# A minibinder against a pyridoxamine 5'-phosphate oxidase domain protein

The starting design is a 72-residue minibinder with three helices, set against the pyridoxamine 5'-phosphate oxidase N-terminal domain-containing protein of Candidatus Omnitrophota. All structures and binding effects described here are computed, not measured.

Target sequence: MIFEAGMGYLATCDADQPRVRAMMPVMGDDGRLLAATFPATKKIGQIAKNPKVEVCFVDRKLSHCRIEGKASVSQEQALKEELWNKQMMLRQFFSGPEDPAFILIVIVPSRISLMNIGDKGYTEVPLA

Starting binder sequence: SEAREQLIREQLENAMAALSALMQDFDEEERKRMLKELAELRAKAGSSENYLELLQKFLDKYEAKAAELRSN

Here is the predicted structure of the unmutated complex.
């Protein structure tokens, strides 16, 4: 799946100013995207004021996936434990799923589109 | 300082994204070896700044290995 290859980026709104940073959300068990972040980063305040986001995943075959959605900031323990078990490398950044510095970004997708090299336009992926 | 701490957090977050992406280029056996190596680096880091330096070297090494795998 495109989410599992290449690099990912998360776009947020700072009022009318777009902001973007590298981020690798993973698909959670219920179809929401989950990503870890640190407290007191600018995206947290941006998401709190405007939840509209877009994620772009780009693979090394010149394909990319765009995911529009709405984000929220969460510390829901069950979701933190889910991500903890899906991304073993988090152990090198946080002390455990209960670490207060371990903040979740939860993204509910609303539109997914793909473009492969040679395509004439984006293809929408049906949401489940 | 507050500005310095913010920069470190952003750099750690970027490293986290880069590691997540990079690990997808390797099979499960190599990922386990990478995670063990990362744990050793974190254990010997004396500060977040030192950890970032060690992470950059780690990323450079494994990005080169990933590029070799793609060329074969």
């Amino acid at each position: 799946m495109i989410f599992e290859a290449g690099m990912g980026y998360l776009a947020t709104c700072d009022a009318d100013q777009p902001r973007v940073r590298a981020m690798m959300p993973v698909m959670g068990d219920d179809g929401r995207l989950l990503a870890a972040t640190f407290p007191a980063t600018k995206k947290i305040g941006q998401i709190a004021k405007n939840p509209k986001v877009e994620v772009c995943f780009v693979d090394r075959k010149l394909s990319h996936c765009r995911i529009e959605g709405k984000a929220s900031v969460s510390q829901e323990q069950a979701l933190k434990e889910e991500l903890w078990n899906k991304q073993m490398m988090l152990r090198q950044f946080f002390s455990g799923p209960e670490d207060p510095a371990f903040i979740l970004i939860v993204i509910v997708p609303s539109r997914i589109s793909l473009m492969n090299i040679g395509d004439k336009g984006y293809t929408e992926v049906p949401l489940a | 300082s507050e500005a310095r701490e913010q920069l470190i957090r952003e750099q750690l977050e970027n490293a986290m994204a880069a590691l997540s992406a990079l690990m997808q280029d390797f099979d499960e056996e190599e990922r386990k070896r990478m995670l063990k190596e990362l744990a050793e680096l974190r254990a010997k880091a004396g500060s977040s700044e030192n950890y970032l330096e060690l992470l950059q070297k780690f990323l450079d090494k494994y990005e080169a290995k990933a590029a070799e795998l793609r060329s074969n």

Helix 1 makes most of the contacts. Its early turns meet the target loop from F38 to T41, its middle lies against target M89, L90 and F93, and its far end reaches target E4 and R60. Helices 2 and 3 approach target Q92 and F93.

Each candidate is made from the best design so far, the incumbent, and compared with it. Residues belong to the binder unless marked as the target's.

## Helix 1 along the target surface

In your opinion, does Q6->E push the binder's affinity up or down?

Result: Neither direction, the prediction suggests, so the starting design remains the incumbent. Q6 hydrogen-bonds to the backbone of target A40, whereas E6 only grazes target K42. Neither interaction seems to count for much at this edge.

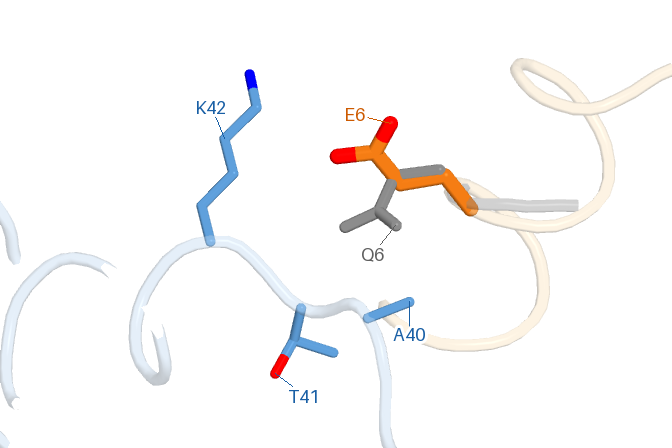
Q6->E beside target A40, T41 and K42, with the old side chain gray, the new one orange and target residues blue. Only one of the repeated predictions is pictured each time, with dashes for its possible hydrogen bonds; the text goes by what most predictions agree on, which may be fewer bonds.

Would you keep the variant with R9->N and L55->A, or drop it?

Result: Keep it; predicted binding improves, and it becomes the incumbent. N9 preserves arginine's hydrogen bond to the backbone of target P39 and also rests against target F38. On helix 3, A55 gives up leucine's contact with target F93. Elsewhere, M16 trades target M89 for target F38. The shorter asparagine may fit the loop better, but neither mutation is tested alone.

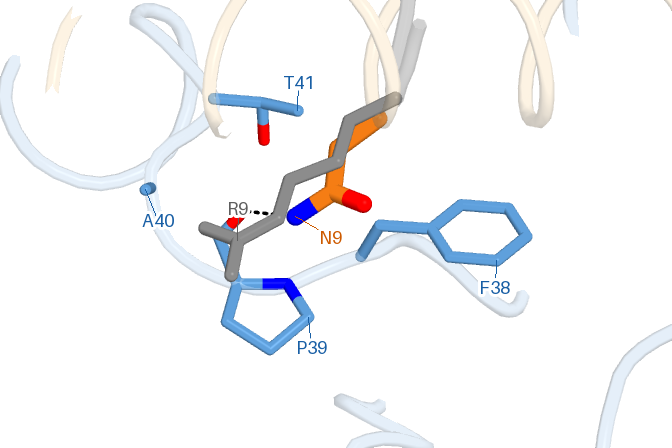
R9->N beside target F38, P39, A40 and T41.

Could I trouble you to assess whether M16->T makes a better or a worse binder?

Result: A far worse binder, as modelled. M16 reaches among target A36, F38, L90, F93 and F94, and threonine retains only target F93. A short, branched, partly polar side chain probably leaves empty a hydrophobic pocket that flexible methionine fills.

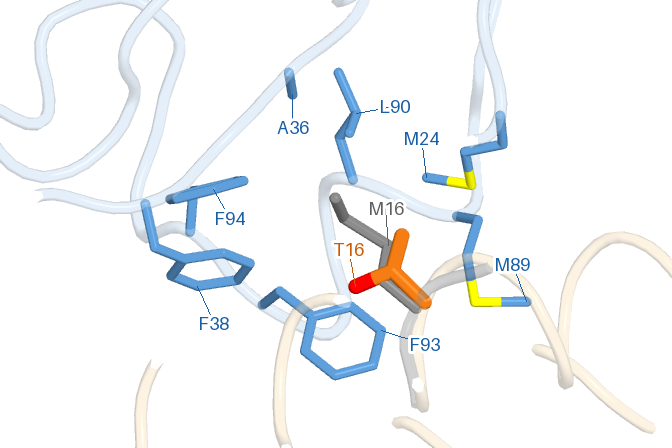
M16->T among target A36, F38, L90, F93 and F94.

Does pairing E10->D with M23->N disrupt association with the target?

Result: Yes, predicted association is weakened. E10 skims target T41 and K42, and D10 skims only the former. N23 still touches target M89, but offers a polar amide to a greasy neighbour. Q24 and R42 also lose hydrogen bonds to the backbone of target G6 and Q92, respectively. Either mutation could be responsible.

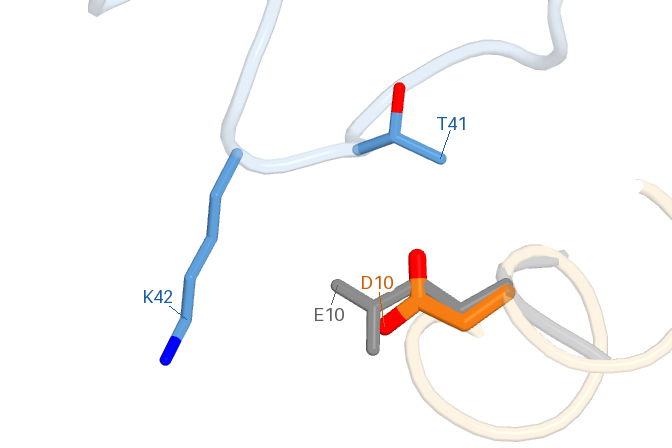
E10->D beside target T41 and K42.

Can you assess whether S20->D damages binding?

Result: It does; computed binding suffers. S20 lies against target M24, while D20 leaves it and hydrogen-bonds to target Q87. The new bond may not repay the cost of drawing a charged group out of water into methionine-rich surroundings.

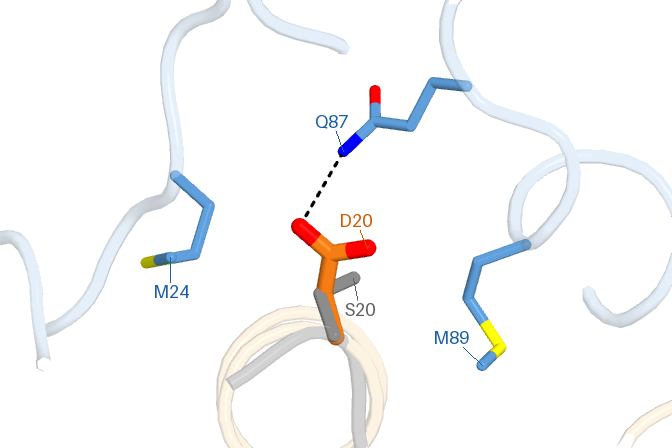
S20->D with target M24, Q87 and M89.

## Helix 2, helix 1 and the surface around target Q92

What is your view: do D25->Y and L38->N push affinity up or down?

Result: Down, by a large predicted margin. Y25 forfeits the salt bridge to target R60 and hardly reaches that residue. On helix 2, N38 gains a hydrogen bond to target Q92 but loses leucine's contact with target M89, and M16 slips away from target L90 and F94. Lost charge pairing and lost hydrophobic contact may both contribute.

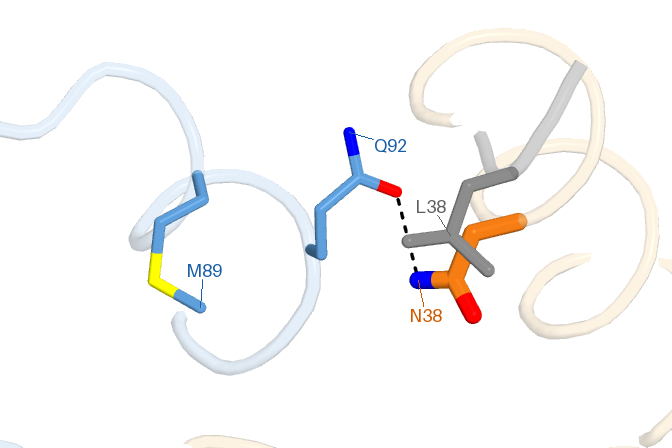
L38->N beside target M89 and Q92.

Would you keep the R42->L variant or drop it?

Result: Drop it; modelled binding suffers. R42 hydrogen-bonds to the backbone of target R91 and Q92 and lies along target Q92 and F93. Leucine merely brushes target Q92. Carbonyls at the end of a helix welcome hydrogen-bond donors, which probably explains why arginine suits this spot.

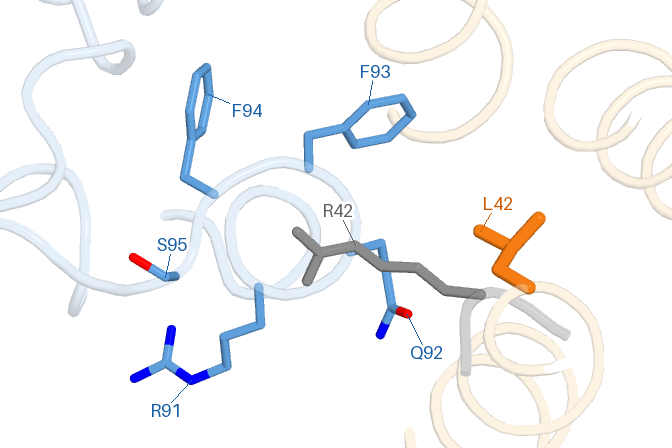
R42->L beside target R91, Q92 and F93.

Could you judge whether L12->P with R42->F gives a better or a worse binder?

Result: A far worse one in the prediction, which cannot place it reliably on the target. There are thus no new contacts to read. In the incumbent, L12 sits against target F38 and F93, and R42 bonds to the target backbone. Proline may distort helix 1, and a phenyl ring cannot replace arginine's hydrogen bonds.

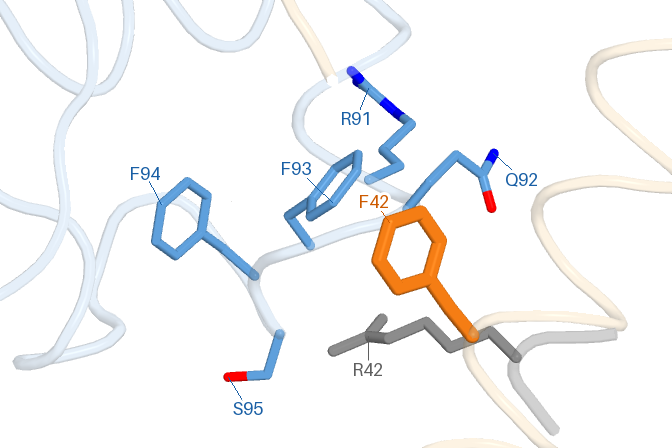
R42->F laid onto the incumbent's pose, near target R91, Q92 and F93.

Do L35->S and R42->E disrupt the binder's association with the target?

Result: Yes, association is predicted to weaken. L35 touches target M89 and bonds through its backbone to target Q92. Both S35 and E42 make only glancing contact with target Q92, and arginine's hydrogen bonds are gone. Serine is probably too small to cover the methionine, and glutamate is a poor partner for carbonyl oxygens.

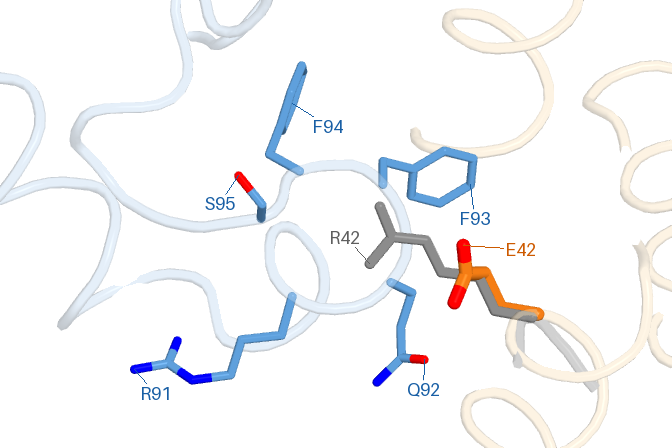
R42->E beside target R91, Q92 and F93.

Would you say that S20->T together with A39->G damages binding?

Result: It doesn't; predicted binding improves, and both mutations enter the incumbent. T20 meets target M24 as serine does, and G39 keeps the backbone hydrogen bond to target Q92. Threonine's extra methyl may give a snugger fit, yet Q24 and R42 lose bonds to the backbone of target A5 and Q92. The contacts don't explain the gain or assign it to either mutation.

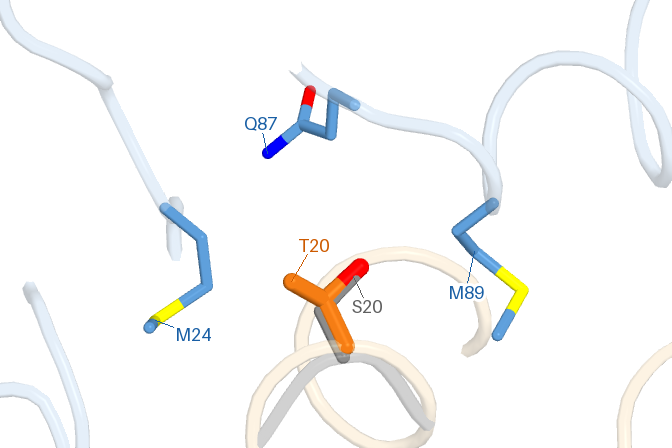
S20->T with target M24, Q87 and M89.

## Around target F38 and F93

May I have your opinion on whether L12->I and L35->I move affinity up or down?

Result: Sharply down, as computed. I12 still meets target F38 and F93, and I35 touches target M88, M89 and Q92, though its backbone bond to the last is gone. Meanwhile A15 loses target F93 and M16 loses target L90. Isoleucine branches closer to the backbone than leucine, so it may unsettle neighbouring side chains despite being just as greasy.

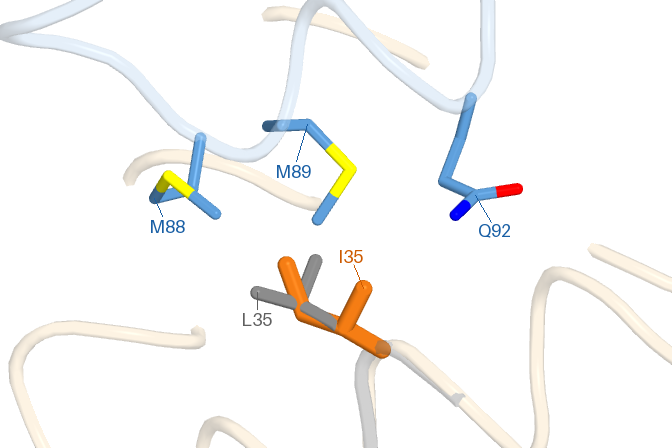
L35->I beside target M88, M89 and Q92.

Is the E13->D variant one to keep or to drop?

Result: Either way; predicted binding hardly shifts, and the incumbent stays. Both acids hydrogen-bond to target T37 and form a salt bridge with target K43. D13 bonds to the backbone of target F38 where E13 leans on that residue. Preserving the polar partnerships appears to matter more than side-chain length.

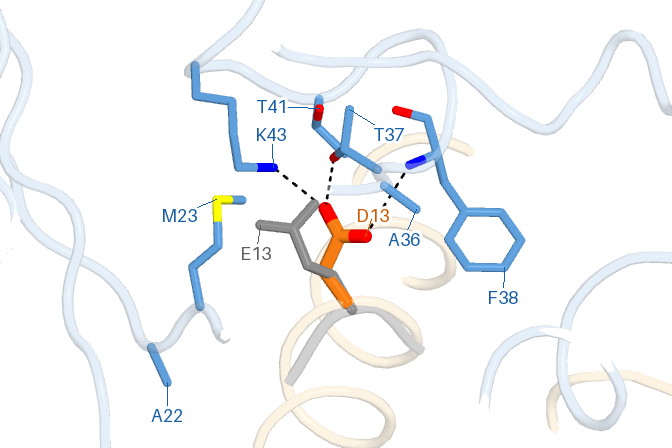
E13->D with target T37, F38 and K43.

Could I ask whether L19->A with Y51->R makes this a better or a worse binder?

Result: A much worse binder, by prediction. L19 spans target M89 and F93, while alanine reaches only the methionine. On helix 3, R51 still lies against target F93, but its hydrogen bond goes to that residue's backbone, whereas tyrosine's goes to that of target Q92. Thinner hydrophobic cover on the ring and a new charge beside it are both plausible causes.

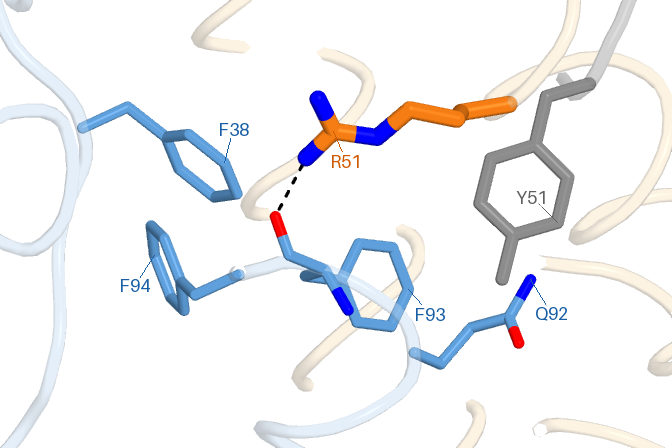
Y51->R with target F38, Q92, F93 and F94.

## The polar contacts and their surroundings

Does combining Q24->K with R42->L disrupt association?

Result: Yes, modelled association is weakened. Q24 hydrogen-bonds to the backbone of target E4 and G6. K24 bonds to that of target F3 instead and adds contact with target M24. L42 loses the bond to target R91, which may be enough to account for the decline, so lysine's own effect is unclear.

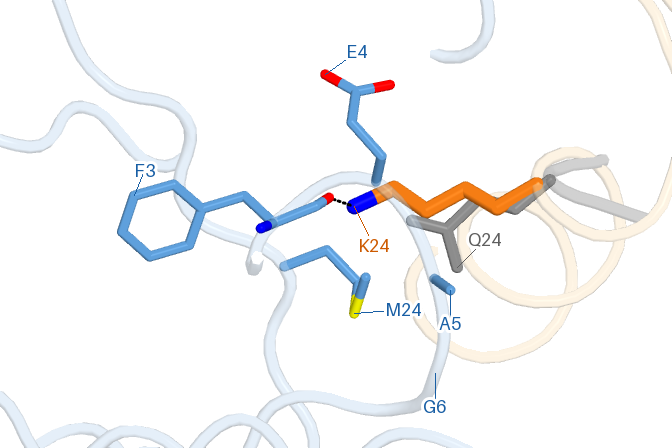
Q24->K beside target F3, E4, A5, G6 and M24.

Can you assess whether R42->L alone damages binding in the present incumbent?

Result: It does; predicted binding suffers again. Leucine gives up the hydrogen bond to the backbone of target R91 and scarcely reaches target Q92. Q24 regains its bond to target A5, apparently without making up the loss.

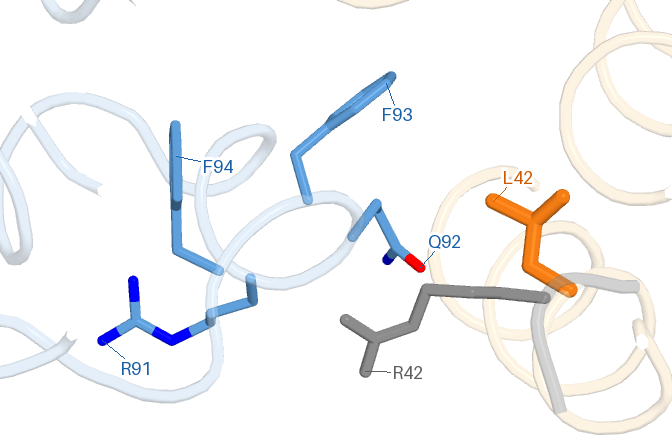
R42->L with target R91, Q92, F93 and F94.

Which way do you think E10->A and R42->Q push affinity?

Result: Down, according to the computation. A10 keeps only a trace of glutamate's contact with target T41. Q42 just skims target Q92 and makes no bond to target R91. Glutamine can donate hydrogen bonds but may be too short here, although A10 could share the blame.

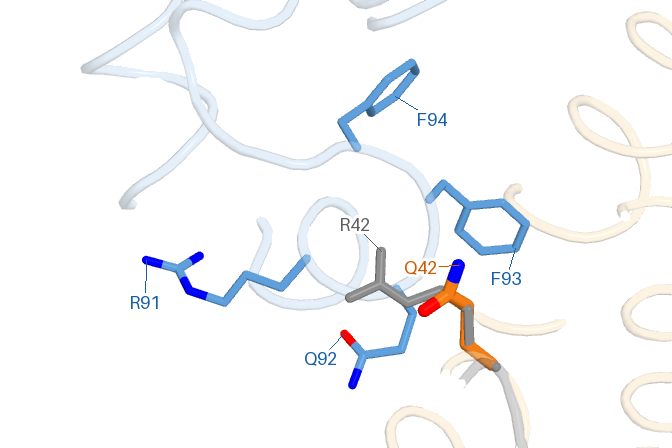
R42->Q with target R91, Q92, F93 and F94.

Would you keep the A18->E variant or drop it?

Result: Keep it; binding is expected to improve, and it becomes the incumbent. A18, on helix 1, has no lasting contact with the target, and E18 only brushes target M7. So light a touch doesn't explain the gain.

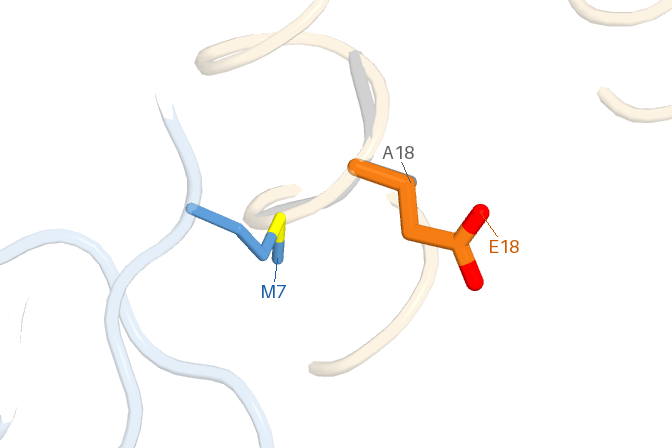
A18->E beside target M7.

Could I trouble you to judge whether Y62->W yields a better or a worse binder?

Result: A far worse binder, as predicted. Neither ring at this helix 3 position holds a steady contact with the target, so direct contacts offer no explanation. The bulkier tryptophan might alter how the binder's helices fit together.

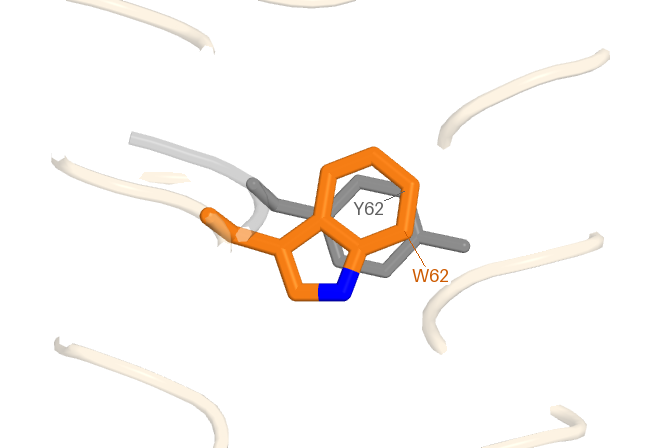
Y62->W, with no target residue close enough to be drawn.

Does E13->D disrupt association now that E18 is present?

Result: No, computed association is about the same, and the incumbent keeps E13. Aspartate again preserves the hydrogen bond to target T37 and the salt bridge with target K43. M16 loses touch with target L90 in both D13 candidates, which suggests that this contact alone is not decisive.

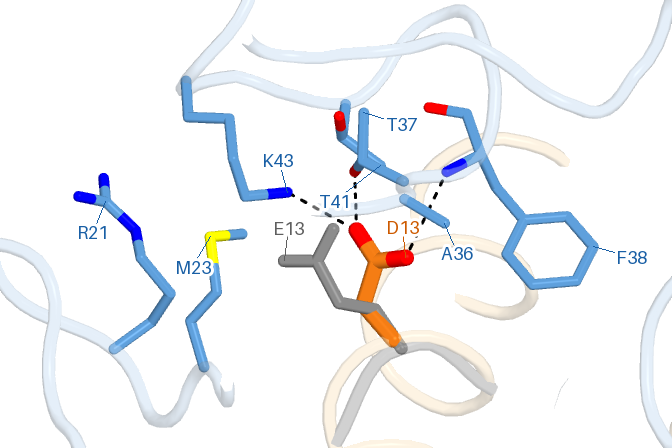
E13->D with target M23, T37, F38 and K43.

## What this target wants from a binder

The best design overall carries R9->N, A18->E, S20->T, A39->G and L55->A. It is predicted to bind far better than the starting design, with a confidently modelled interface.

Final binder sequence: SEAREQLINEQLENAMAELTALMQDFDEEERKRMLKELGELRAKAGSSENYLELAQKFLDKYEAKAAELRSN

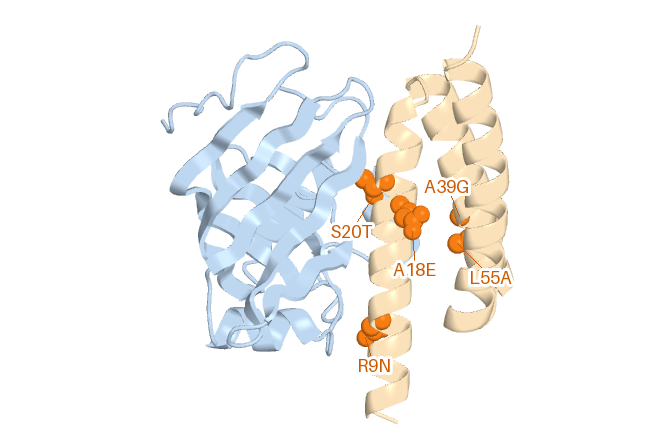
The final complex, with the target pale blue, the binder pale orange and side chains that differ from the start as orange spheres.

The predictions favor a well-fitted hydrophobic centre over target F38, M89 and F93. The clearest case is the long, flexible M16. Paired mutations also support keeping leucine at 12, 19, 35 and 38, methionine at 23 and tyrosine at 51, though their separate contributions are unresolved.

Around that centre, they favor arginine at 42 to reach the backbone of target R91, and accept either acid at 13 facing target T37 and K43. On evidence from pairs, they also favor asparagine at 9 by target P39, a small uncharged residue such as threonine at 20, and aspartate at 25 opposite target R60. Glutamate at 18 helps for reasons the contacts leave open.

The predictions argue against smaller or more polar side chains in the hydrophobic centre, aspartate at 20, replacing R42 and, probably, proline within helix 1. Conservative swaps deserve caution too: the paired isoleucines at 12 and 35, and tryptophan at 62 away from the target, both carry large predicted costs.